# A minibinder along the N-terminal strand of a cytidine deaminase

The starting design is a 78-residue minibinder that lays its first strand antiparallel to the N-terminal strand of its target, a cytidine deaminase from the Patescibacteria group. Nothing here rests on measurement: the structures and the effects on binding are all computed.

Target sequence: MPIHPMKKREIILSYEEYESMSELSIEEQTLAERALLARENAYAPYSHFSVGAALITREGKTYVGCNQENVNFKGSCAERVALDSAATAGEKAHITTIAIAGGPLIDEKFSQQMHDPISPCGQCRQDLREVEDLGGRPLTVLLLSERKILRFQGIEDLLPFGVGPKDLGGRLLRGKS

Starting binder: GRRLRMRVTLLWDEGQDLETADEIPAIREAYPADADPDTAVPLSVVALRFDADGNLTIRRELEDPSVSDDEAVAALDQ

Co-folded model of the target and the binder:
Amino acid sequence: MPIHPMKKREIILSYEEYESMSELSIEEQTLAERALLARENAYAPYSHFSVGAALITREGKTYVGCNQENVNFKGSCAERVALDSAATAGEKAHITTIAIAGGPLIDEKFSQQMHDPISPCGQCRQDLREVEDLGGRPLTVLLLSERKILRFQGIEDLLPFGVGPKDLGGRLLRGKS
Amino acid sequence: GRRLRMRVTLLWDEGQDLETADEIPAIREAYPADADPDTAVPLSVVALRFDADGNLTIRRELEDPSVSDDEAVAALDQ
Repeated sequence: MPIHPMKKREIILSYEEYESMSELSIEEQTLAERALLARENAYAPYSHFSVGAALITREGKTYVGCNQENVNFKGSCAERVALDSAATAGEKAHITTIAIAGGPLIDEKFSQQMHDPISPCGQCRQDLREVEDLGGRPLTVLLLSERKILRFQGIEDLLPFGVGPKDLGGRLLRGKS
Repeated sequence: GRRLRMRVTLLWDEGQDLETADEIPAIREAYPADADPDTAVPLSVVALRFDADGNLTIRRELEDPSVSDDEAVAALDQ
């Protein structure tokens, strides 16, 4: 370790962990299943990482998406496809819950197990934060993996699962609210 | 399910600007929701490194959750 003065910043967040979908409400189980099904249609020949998303509005309408890549890295992410569909229907502010299922393509060559669920990327997190702002309430976010499900109330609580120093530094400078 | 508490610690050189730093290590610790992170041993400790764009570049889950912050960050260099 170099001998330099080091600074530390800490945040503490809360979430729920479930071992199986059967522990979720029926509505949440159904939504999670829709995200897993949507993932099956992802087109990810460049990253080898497929994602499915499903969201539901307070009226009970569901919108789904999956990632569609292209060689120019300008493909669509699963969350954005689902969000854009709800927005096109005039229901962006009505979204209450989103389920996200992501992971590497199943292949004997993958050596890393998917123990942690995968968080939305920075742009998708910003898109979801704007949904929260429009709706005036925290989104419920379900992150799915092979072995566990994480359940969050609010996009801000996703910071531990894929955020960079810019996101954490900005939050620390502006405070939490 | 169970409720959990997570503590995320960023560690960076005092001379660096956090918003423009090239790479920042972080430590992610999970605890039962009723545990005090200042006194409890975490359920798991993960050392992380992010690039300046916020992408995770290194992830190391540590076998011993009682390691110090310095030991956790050192694991990123292995």

Binder residues Arg2, Leu4, Met6, Val8, Leu10, Trp12 and Glu14 make a ladder of backbone hydrogen bonds running from target Glu17 to Pro5. Beside it, binder Met6, Val8, Leu10, Ile24 and Phe50 meet the target's C-terminal stretch from Pro160 to Leu168. Salt bridges join binder Arg2 to target Glu17, binder Asp69 to target Lys8, and binder Arg28 and Arg59 to target Asp116.

Every swap is in the binder, and each mutant is built on and compared with the baseline, the best design up to that point.

1. Arg3Pro with Arg28Glu is expected to enhance affinity. Arg3 lay against target Glu16, whereas the proline only grazes target Tyr15 and Glu16. On the second strand, residue 28 trades its salt bridge to target Asp116 for contact with target Phe161, and binder Val8 gains packing against target Ile11. That salt bridge seems dispensable, though neither swap can be credited alone. Both enter the baseline.

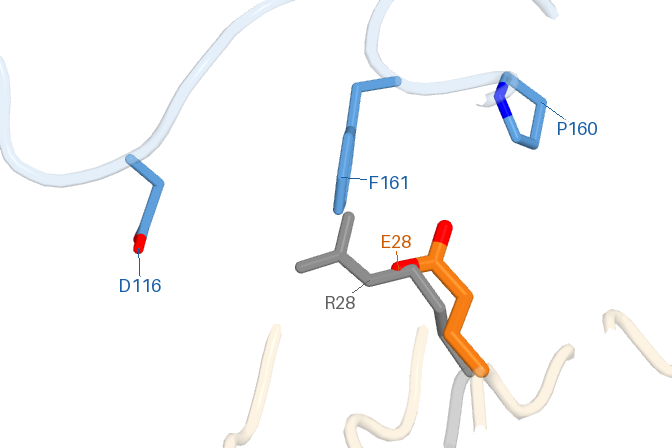
Arg28Glu near target Asp116, Pro160 and Phe161, with the old side chain gray, the new one orange and target residues blue. Throughout, dashed lines are the polar contacts of just the one model drawn; some don't hold up in repeat predictions, and the text doesn't count them.

2. Val8Arg with Arg59Tyr leaves predicted binding about the same. Arg8 keeps the backbone bond to target Ile11 but loses valine's packing against it, while Tyr59, on the fourth strand, replaces the salt bridge to target Asp116 with a hydrogen bond. The binder shifts, shedding contacts with target Pro165 and Leu168 at no evident net cost. Neither swap is kept.

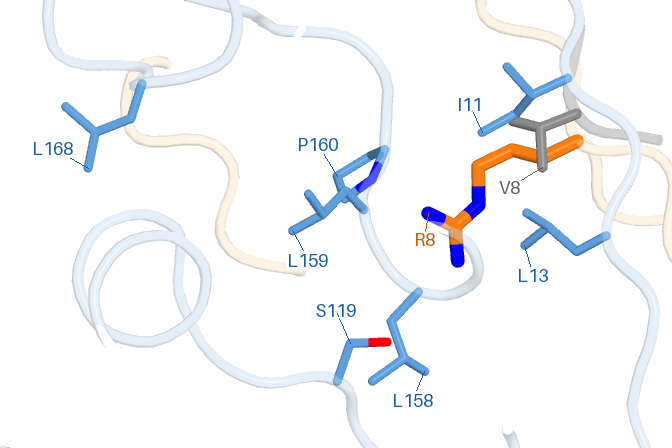
Val8Arg among target residues including Ile11, Leu13 and Pro160.

3. With Ala30Val, the binder is predicted to bind more tightly. Alanine and valine alike only brush target Tyr15 from the second strand, and binder Met6 loses its contact with that tyrosine, so the contacts do not explain the gain. Valine's preference for strands may help steady the sheet. This mutant becomes the baseline.

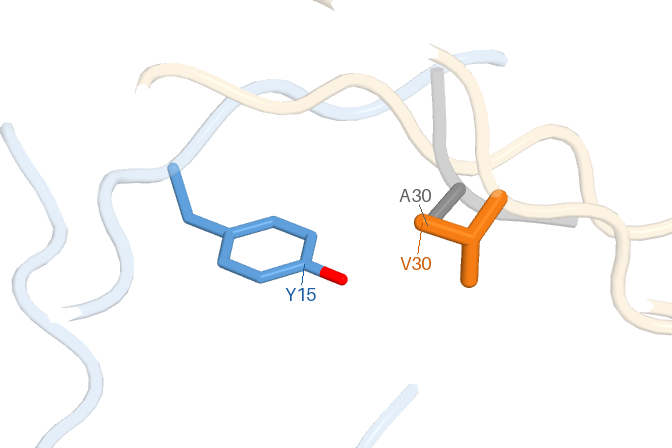
Ala30Val beside target Tyr15.

4. Met6Phe with Leu10Phe comes out far behind in the prediction. Both positions retain their backbone bonds. Phe6 adds target Tyr15 and Pro160 to the existing contact with target Phe161, and Phe10 exchanges target Pro165 for Gly164 while still touching Leu168. Rigid rings may fit poorly where the paired strands meet the target's C-terminal stretch, but the loss cannot be divided between them. The baseline stands.

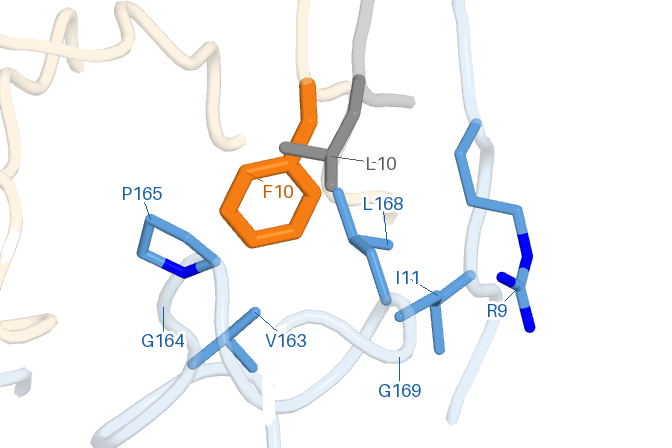
Leu10Phe with target Arg9, Ile11, Gly164, Pro165 and Leu168 among its neighbours.

5. Leu4His is expected to reduce affinity. Like leucine, histidine pairs with the backbone of target Tyr15 and lies against target Tyr15 and Glu17, though farther along the strand binder Val8 loses its packing with target Ile11. The more polar imidazole is probably a poorer partner for the tyrosine ring. Leucine stays.

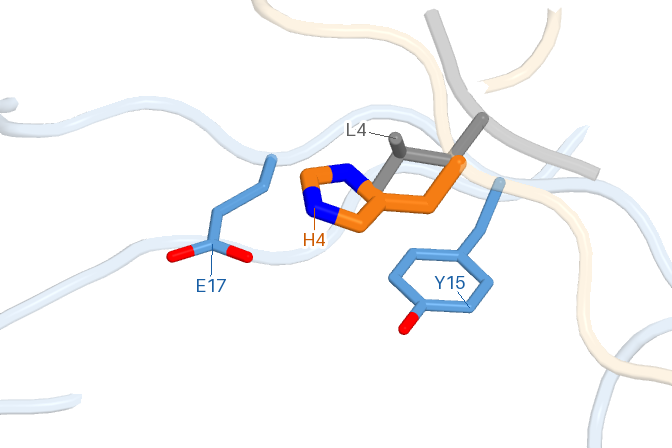
Leu4His beside target Tyr15 and Glu17.

6. For Leu4Asp with Arg5Trp, predicted binding is far weaker. Leu4 covered target Tyr15 and Glu17 and Arg5 rested on target Ile12, but the mutant cannot be placed reliably, so there are no new contacts to read. A carboxylate next to target Glu17 is a plausible liability, although the bulky tryptophan could also contribute. Both swaps are dropped.

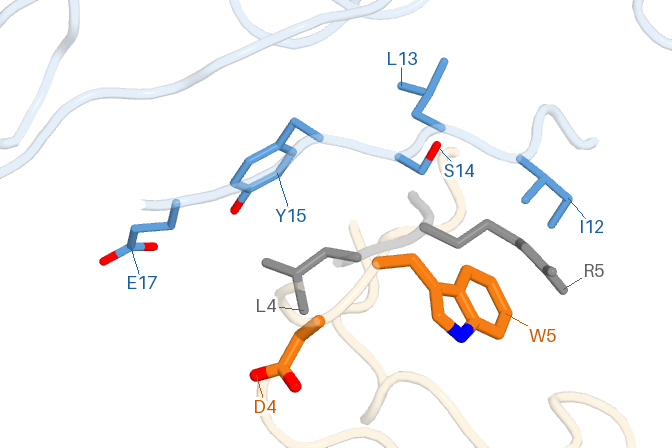
Leu4Asp and Arg5Trp with target Ile12 through Tyr15 and Glu17.

7. Arg5Lys makes little difference to predicted affinity. Lysine rests on target Ile12 as arginine did, suggesting that the aliphatic stem they share is what serves here. Binder Val8 loses its packing with target Ile11, so that loss need not signal a penalty. The baseline keeps arginine.

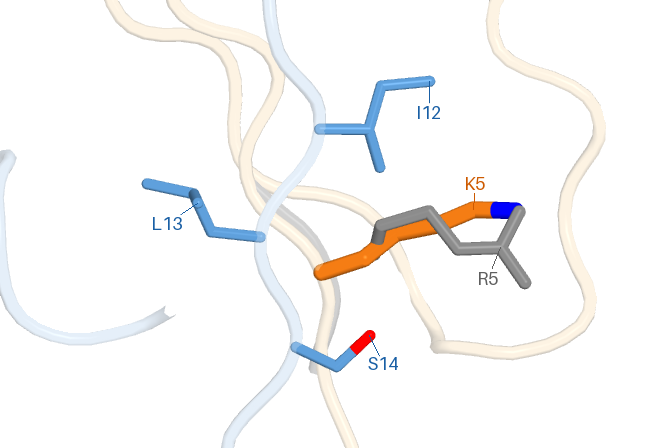
Arg5Lys alongside target Ile12, Leu13 and Ser14.

8. The mutant carrying Trp12Gln and Asp13Ala is predicted to bind more weakly. Near the end of the first strand, the indole spread across target Lys7, Lys8 and Arg9. Glutamine keeps the backbone bond and adds a hydrogen bond to target Arg9, but gives up that packing. Ala13 loses aspartate's contact with target His4, and binder Glu14 comes away from target Lys7. Less buried surface is a likely cause, with either swap potentially involved, and neither is retained.

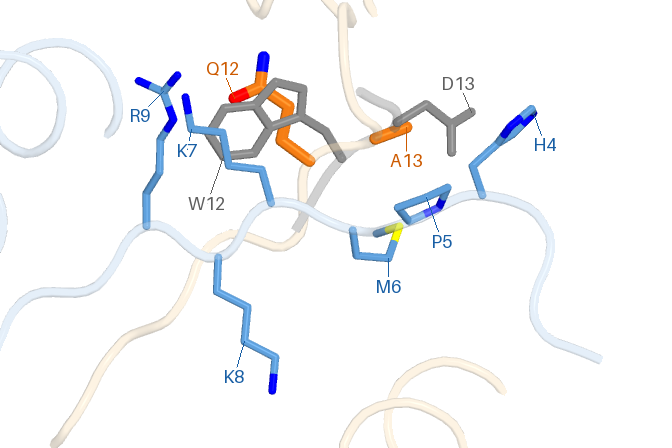
Trp12Gln and Asp13Ala along target His4 through Arg9.

9. With Gly1Phe and Thr9Val, predicted affinity is lower. The N-terminal phenylalanine reaches target Glu16 and Tyr18, where glycine made almost no contact, and Val9 touches target Lys8 and Glu10 just as threonine did. Removing a hydroxyl between charged neighbours could be costly, but the contacts do not identify a cause. The baseline is unchanged.

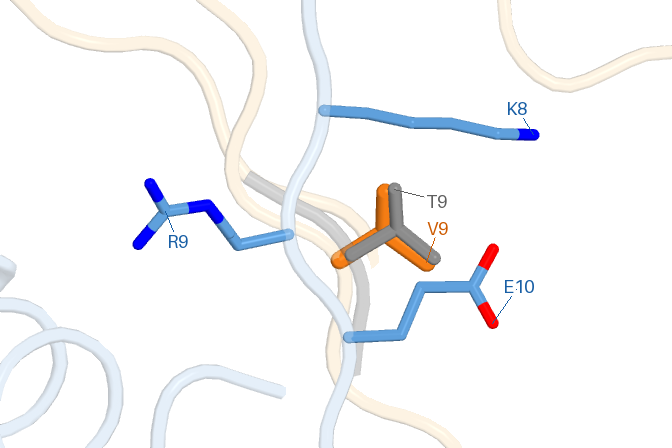
Thr9Val opposite target Lys8, Arg9 and Glu10.

10. Met6Tyr is expected to reduce affinity sharply. The backbone bond to target Leu13 survives, but the side chain leaves target Phe161 for Leu13 and Tyr15 and hydrogen-bonds to the backbone of target Asp157. Meanwhile binder Val8 and Phe50 lose packing with target Ile11 and Gly164, respectively. Taken with mutant 4, this suggests that flexible methionine fits where an aromatic ring does not, whatever contacts the ring adds. Methionine remains.

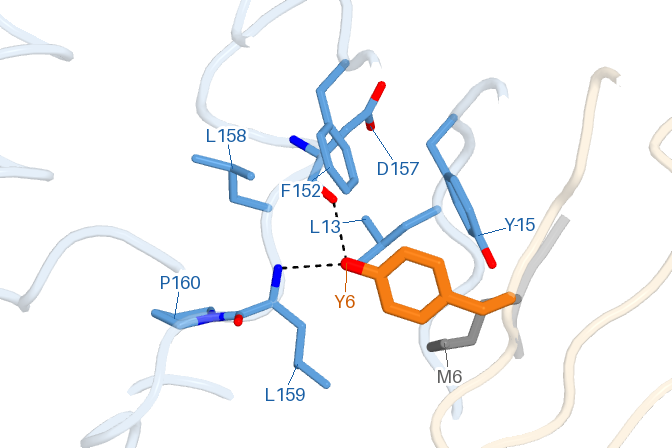
Met6Tyr amid target residues including Leu13, Tyr15 and Asp157.

11. Glu28Leu makes predicted binding much weaker. In the baseline the glutamate only skims target Pro160, whereas leucine settles against it. Binder Met6 gains contact with target Leu13 and Tyr15, binder Leu10 moves from target Leu168 to Leu172, and binder Ile24 and Phe50 lose target Pro165 and Gly164, respectively. The new hydrophobic contact may draw the C-terminal stretch into a less favorable arrangement. Glutamate is retained.

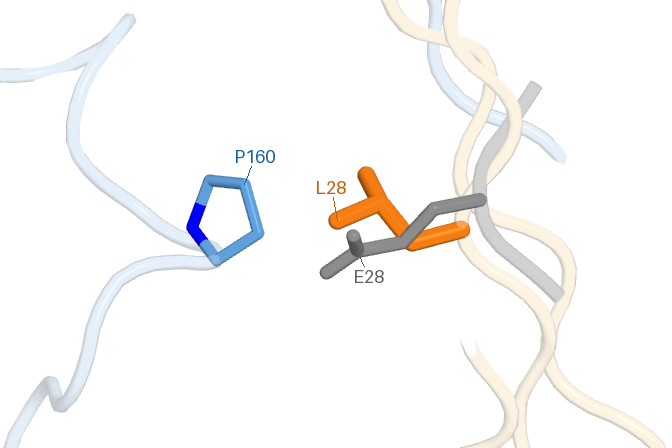
Glu28Leu next to target Pro160.

12. Asp53Glu comes out level in the prediction. This loop aspartate has only a glancing contact with target Lys166, and glutamate makes no lasting contact at all. A swap that conserves charge at the rim apparently matters little, and it is not carried forward.

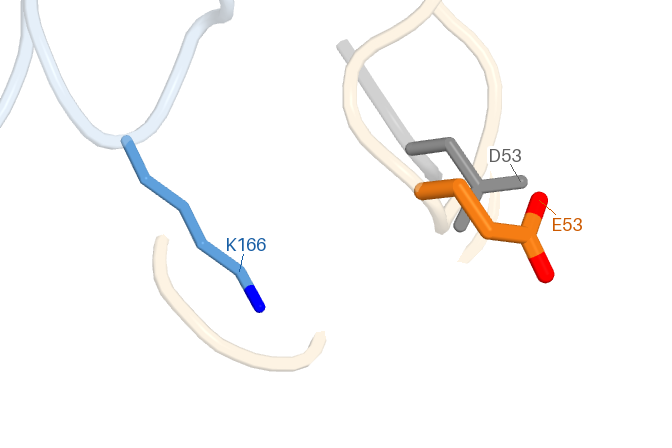
Asp53Glu near target Lys166.

13. Trp12Glu comes out behind in the prediction. Glutamate forms a salt bridge with target Arg9 but loses both the backbone bond to target Lys7 and the packing across target Lys7 and Lys8. Binder Glu14 also stops resting against target Pro5. As mutant 8 hinted, a polar link to the arginine seems a poor exchange for a broad ring covering these long side chains. Tryptophan stays.

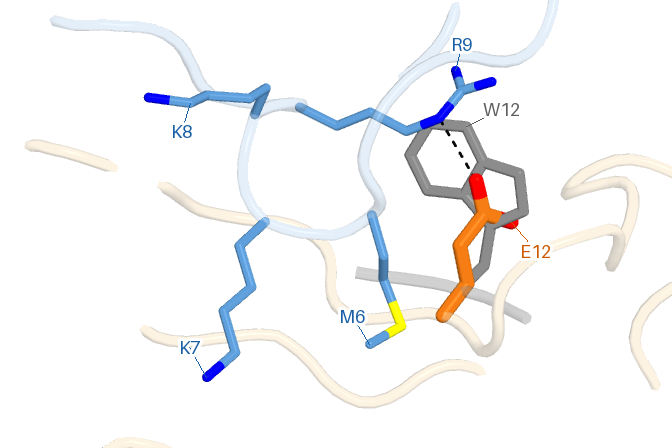
Trp12Glu opposite target Met6, Lys7, Lys8 and Arg9.

14. With Leu18Phe, predicted affinity is essentially unchanged. The loop leucine touched target Gly169, while phenylalanine finds no stable partner, and the salt bridge from binder Arg2 to target Glu17 disappears. Neither contact looks decisive. The baseline keeps leucine.

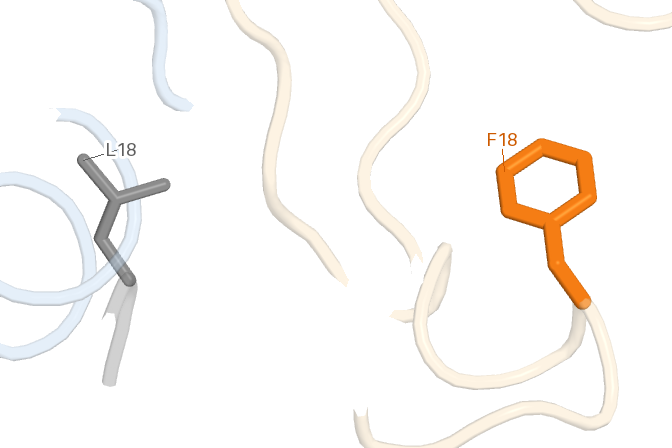
Leu18Phe, with the old binder laid onto the new pose and no target residue close enough to draw.

15. Leu4Met with Leu11Thr is predicted to bind about as tightly as the baseline. Methionine reproduces leucine's contacts with target Tyr15 and Glu17, consistent with a preference for nonpolar side chains at position 4. Thr11 still touches target Met6 but no longer reaches target Lys8, and binder Val8 loses its packing with target Ile11. The pair is tolerated but not adopted.

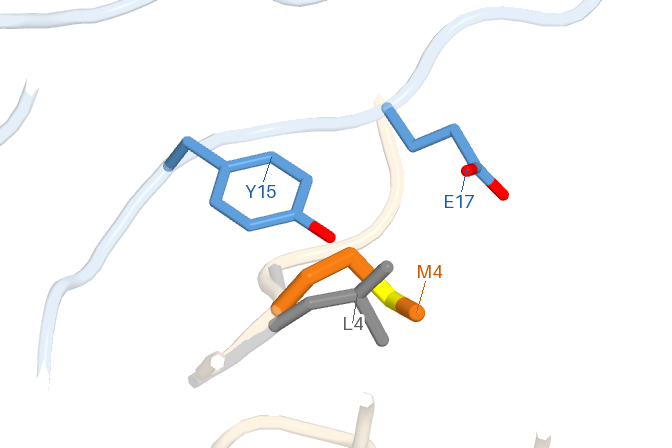
Leu4Met beside target Tyr15 and Glu17.

16. Thr39Ala has no appreciable effect on predicted binding. Neither residue makes a persistent contact with the target from this loop, which fits the result. The baseline carries on as it was.

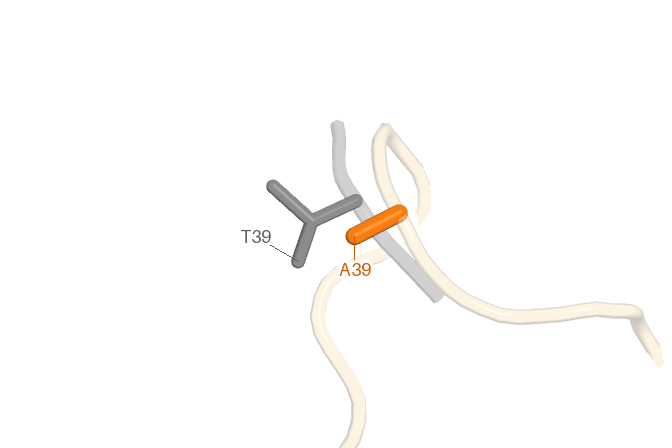
Thr39Ala, with no target residue near enough to be shown.

17. Asp13Val with Leu18Lys gives lower predicted affinity. Val13 loses the contact with target His4 and only grazes target Met6, while Lys18 retains just a trace of leucine's contact with target Gly169. Mutant 14 lost that glycine contact without penalty, and both mutants lacking Asp13 fall behind, which casts suspicion on position 13. It is never changed alone, however, and the lysine's charge could matter too. Both swaps are discarded.

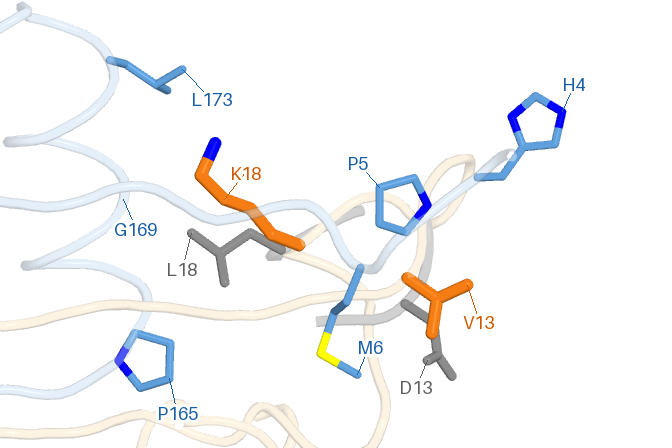
Asp13Val and Leu18Lys with target residues including His4, Met6 and Gly169.

18. For Ile24Thr with Pro25Val, predicted binding is stronger. Thr24 gives up isoleucine's contact with target Pro165, and position 25 has no sustained target contact before or after. The new interaction lies elsewhere, a backbone hydrogen bond between binder Gln16 and target Lys7. The benefit is probably indirect, perhaps because threonine and valine make a more regular second strand than a pair containing proline, but their shares cannot be separated. Both join the baseline.

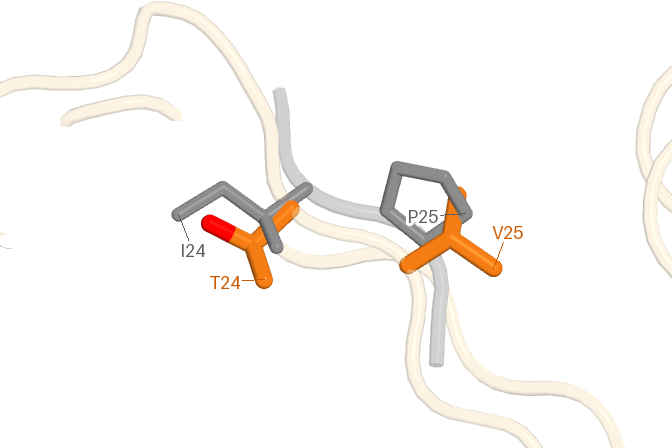
Ile24Thr and Pro25Val, with the old binder laid onto the new pose and no target residue close enough to draw.

That last mutant is the best design overall, carrying Arg3Pro, Ile24Thr, Pro25Val, Arg28Glu and Ala30Val. It comes out far ahead of the start in the prediction, and its interface is modelled with confidence.

Final binder: GRPLRMRVTLLWDEGQDLETADETVAIEEVYPADADPDTAVPLSVVALRFDADGNLTIRRELEDPSVSDDEAVAALDQ

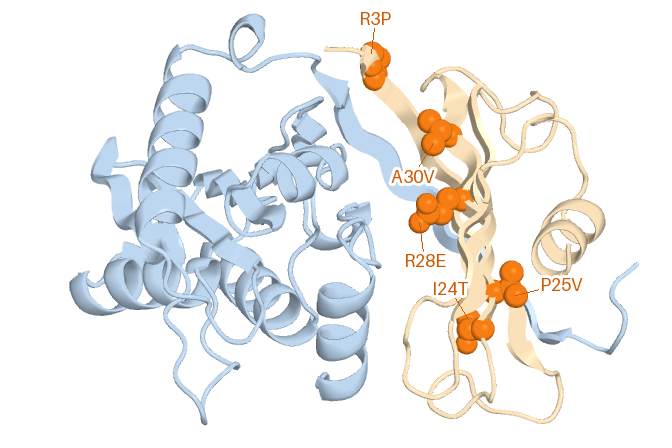
The final complex, with the target pale blue, the binder pale orange and side chains that differ from the start as orange spheres.

Against this target, the predictions favor a long strand whose even positions from 2 to 14 pair with the target backbone from Glu17 to Pro5. Along it they prefer leucine or methionine at position 4 against target Tyr15, flexible methionine at 6 against target Leu13 and Leu159, and tryptophan at 12 across target Lys7 to Arg9. The final model also sets binder Val8 against target Ile11, binder Leu10 and Phe50 against target Phe161, and binder Arg5 and Arg7 over target Ile12, with lysine serving equally at 5. Binder Arg2 and Asp69 supply salt bridges to target Glu17 and Lys8.

Every predicted gain leaves those residues in place and includes a swap in the second strand, which ends up with Thr24, Val25, Glu28 and Val30 and little direct contact. The predictions argue against an aromatic ring at position 6, polar residues at 4, smaller polar replacements at 12 and leucine at 28. Keeping Gly1, Thr9, Leu10 and Asp13 is also the cautious choice, though that evidence comes only from paired swaps. An added hydrogen bond or salt bridge is not favored here when it costs packing along the paired strands.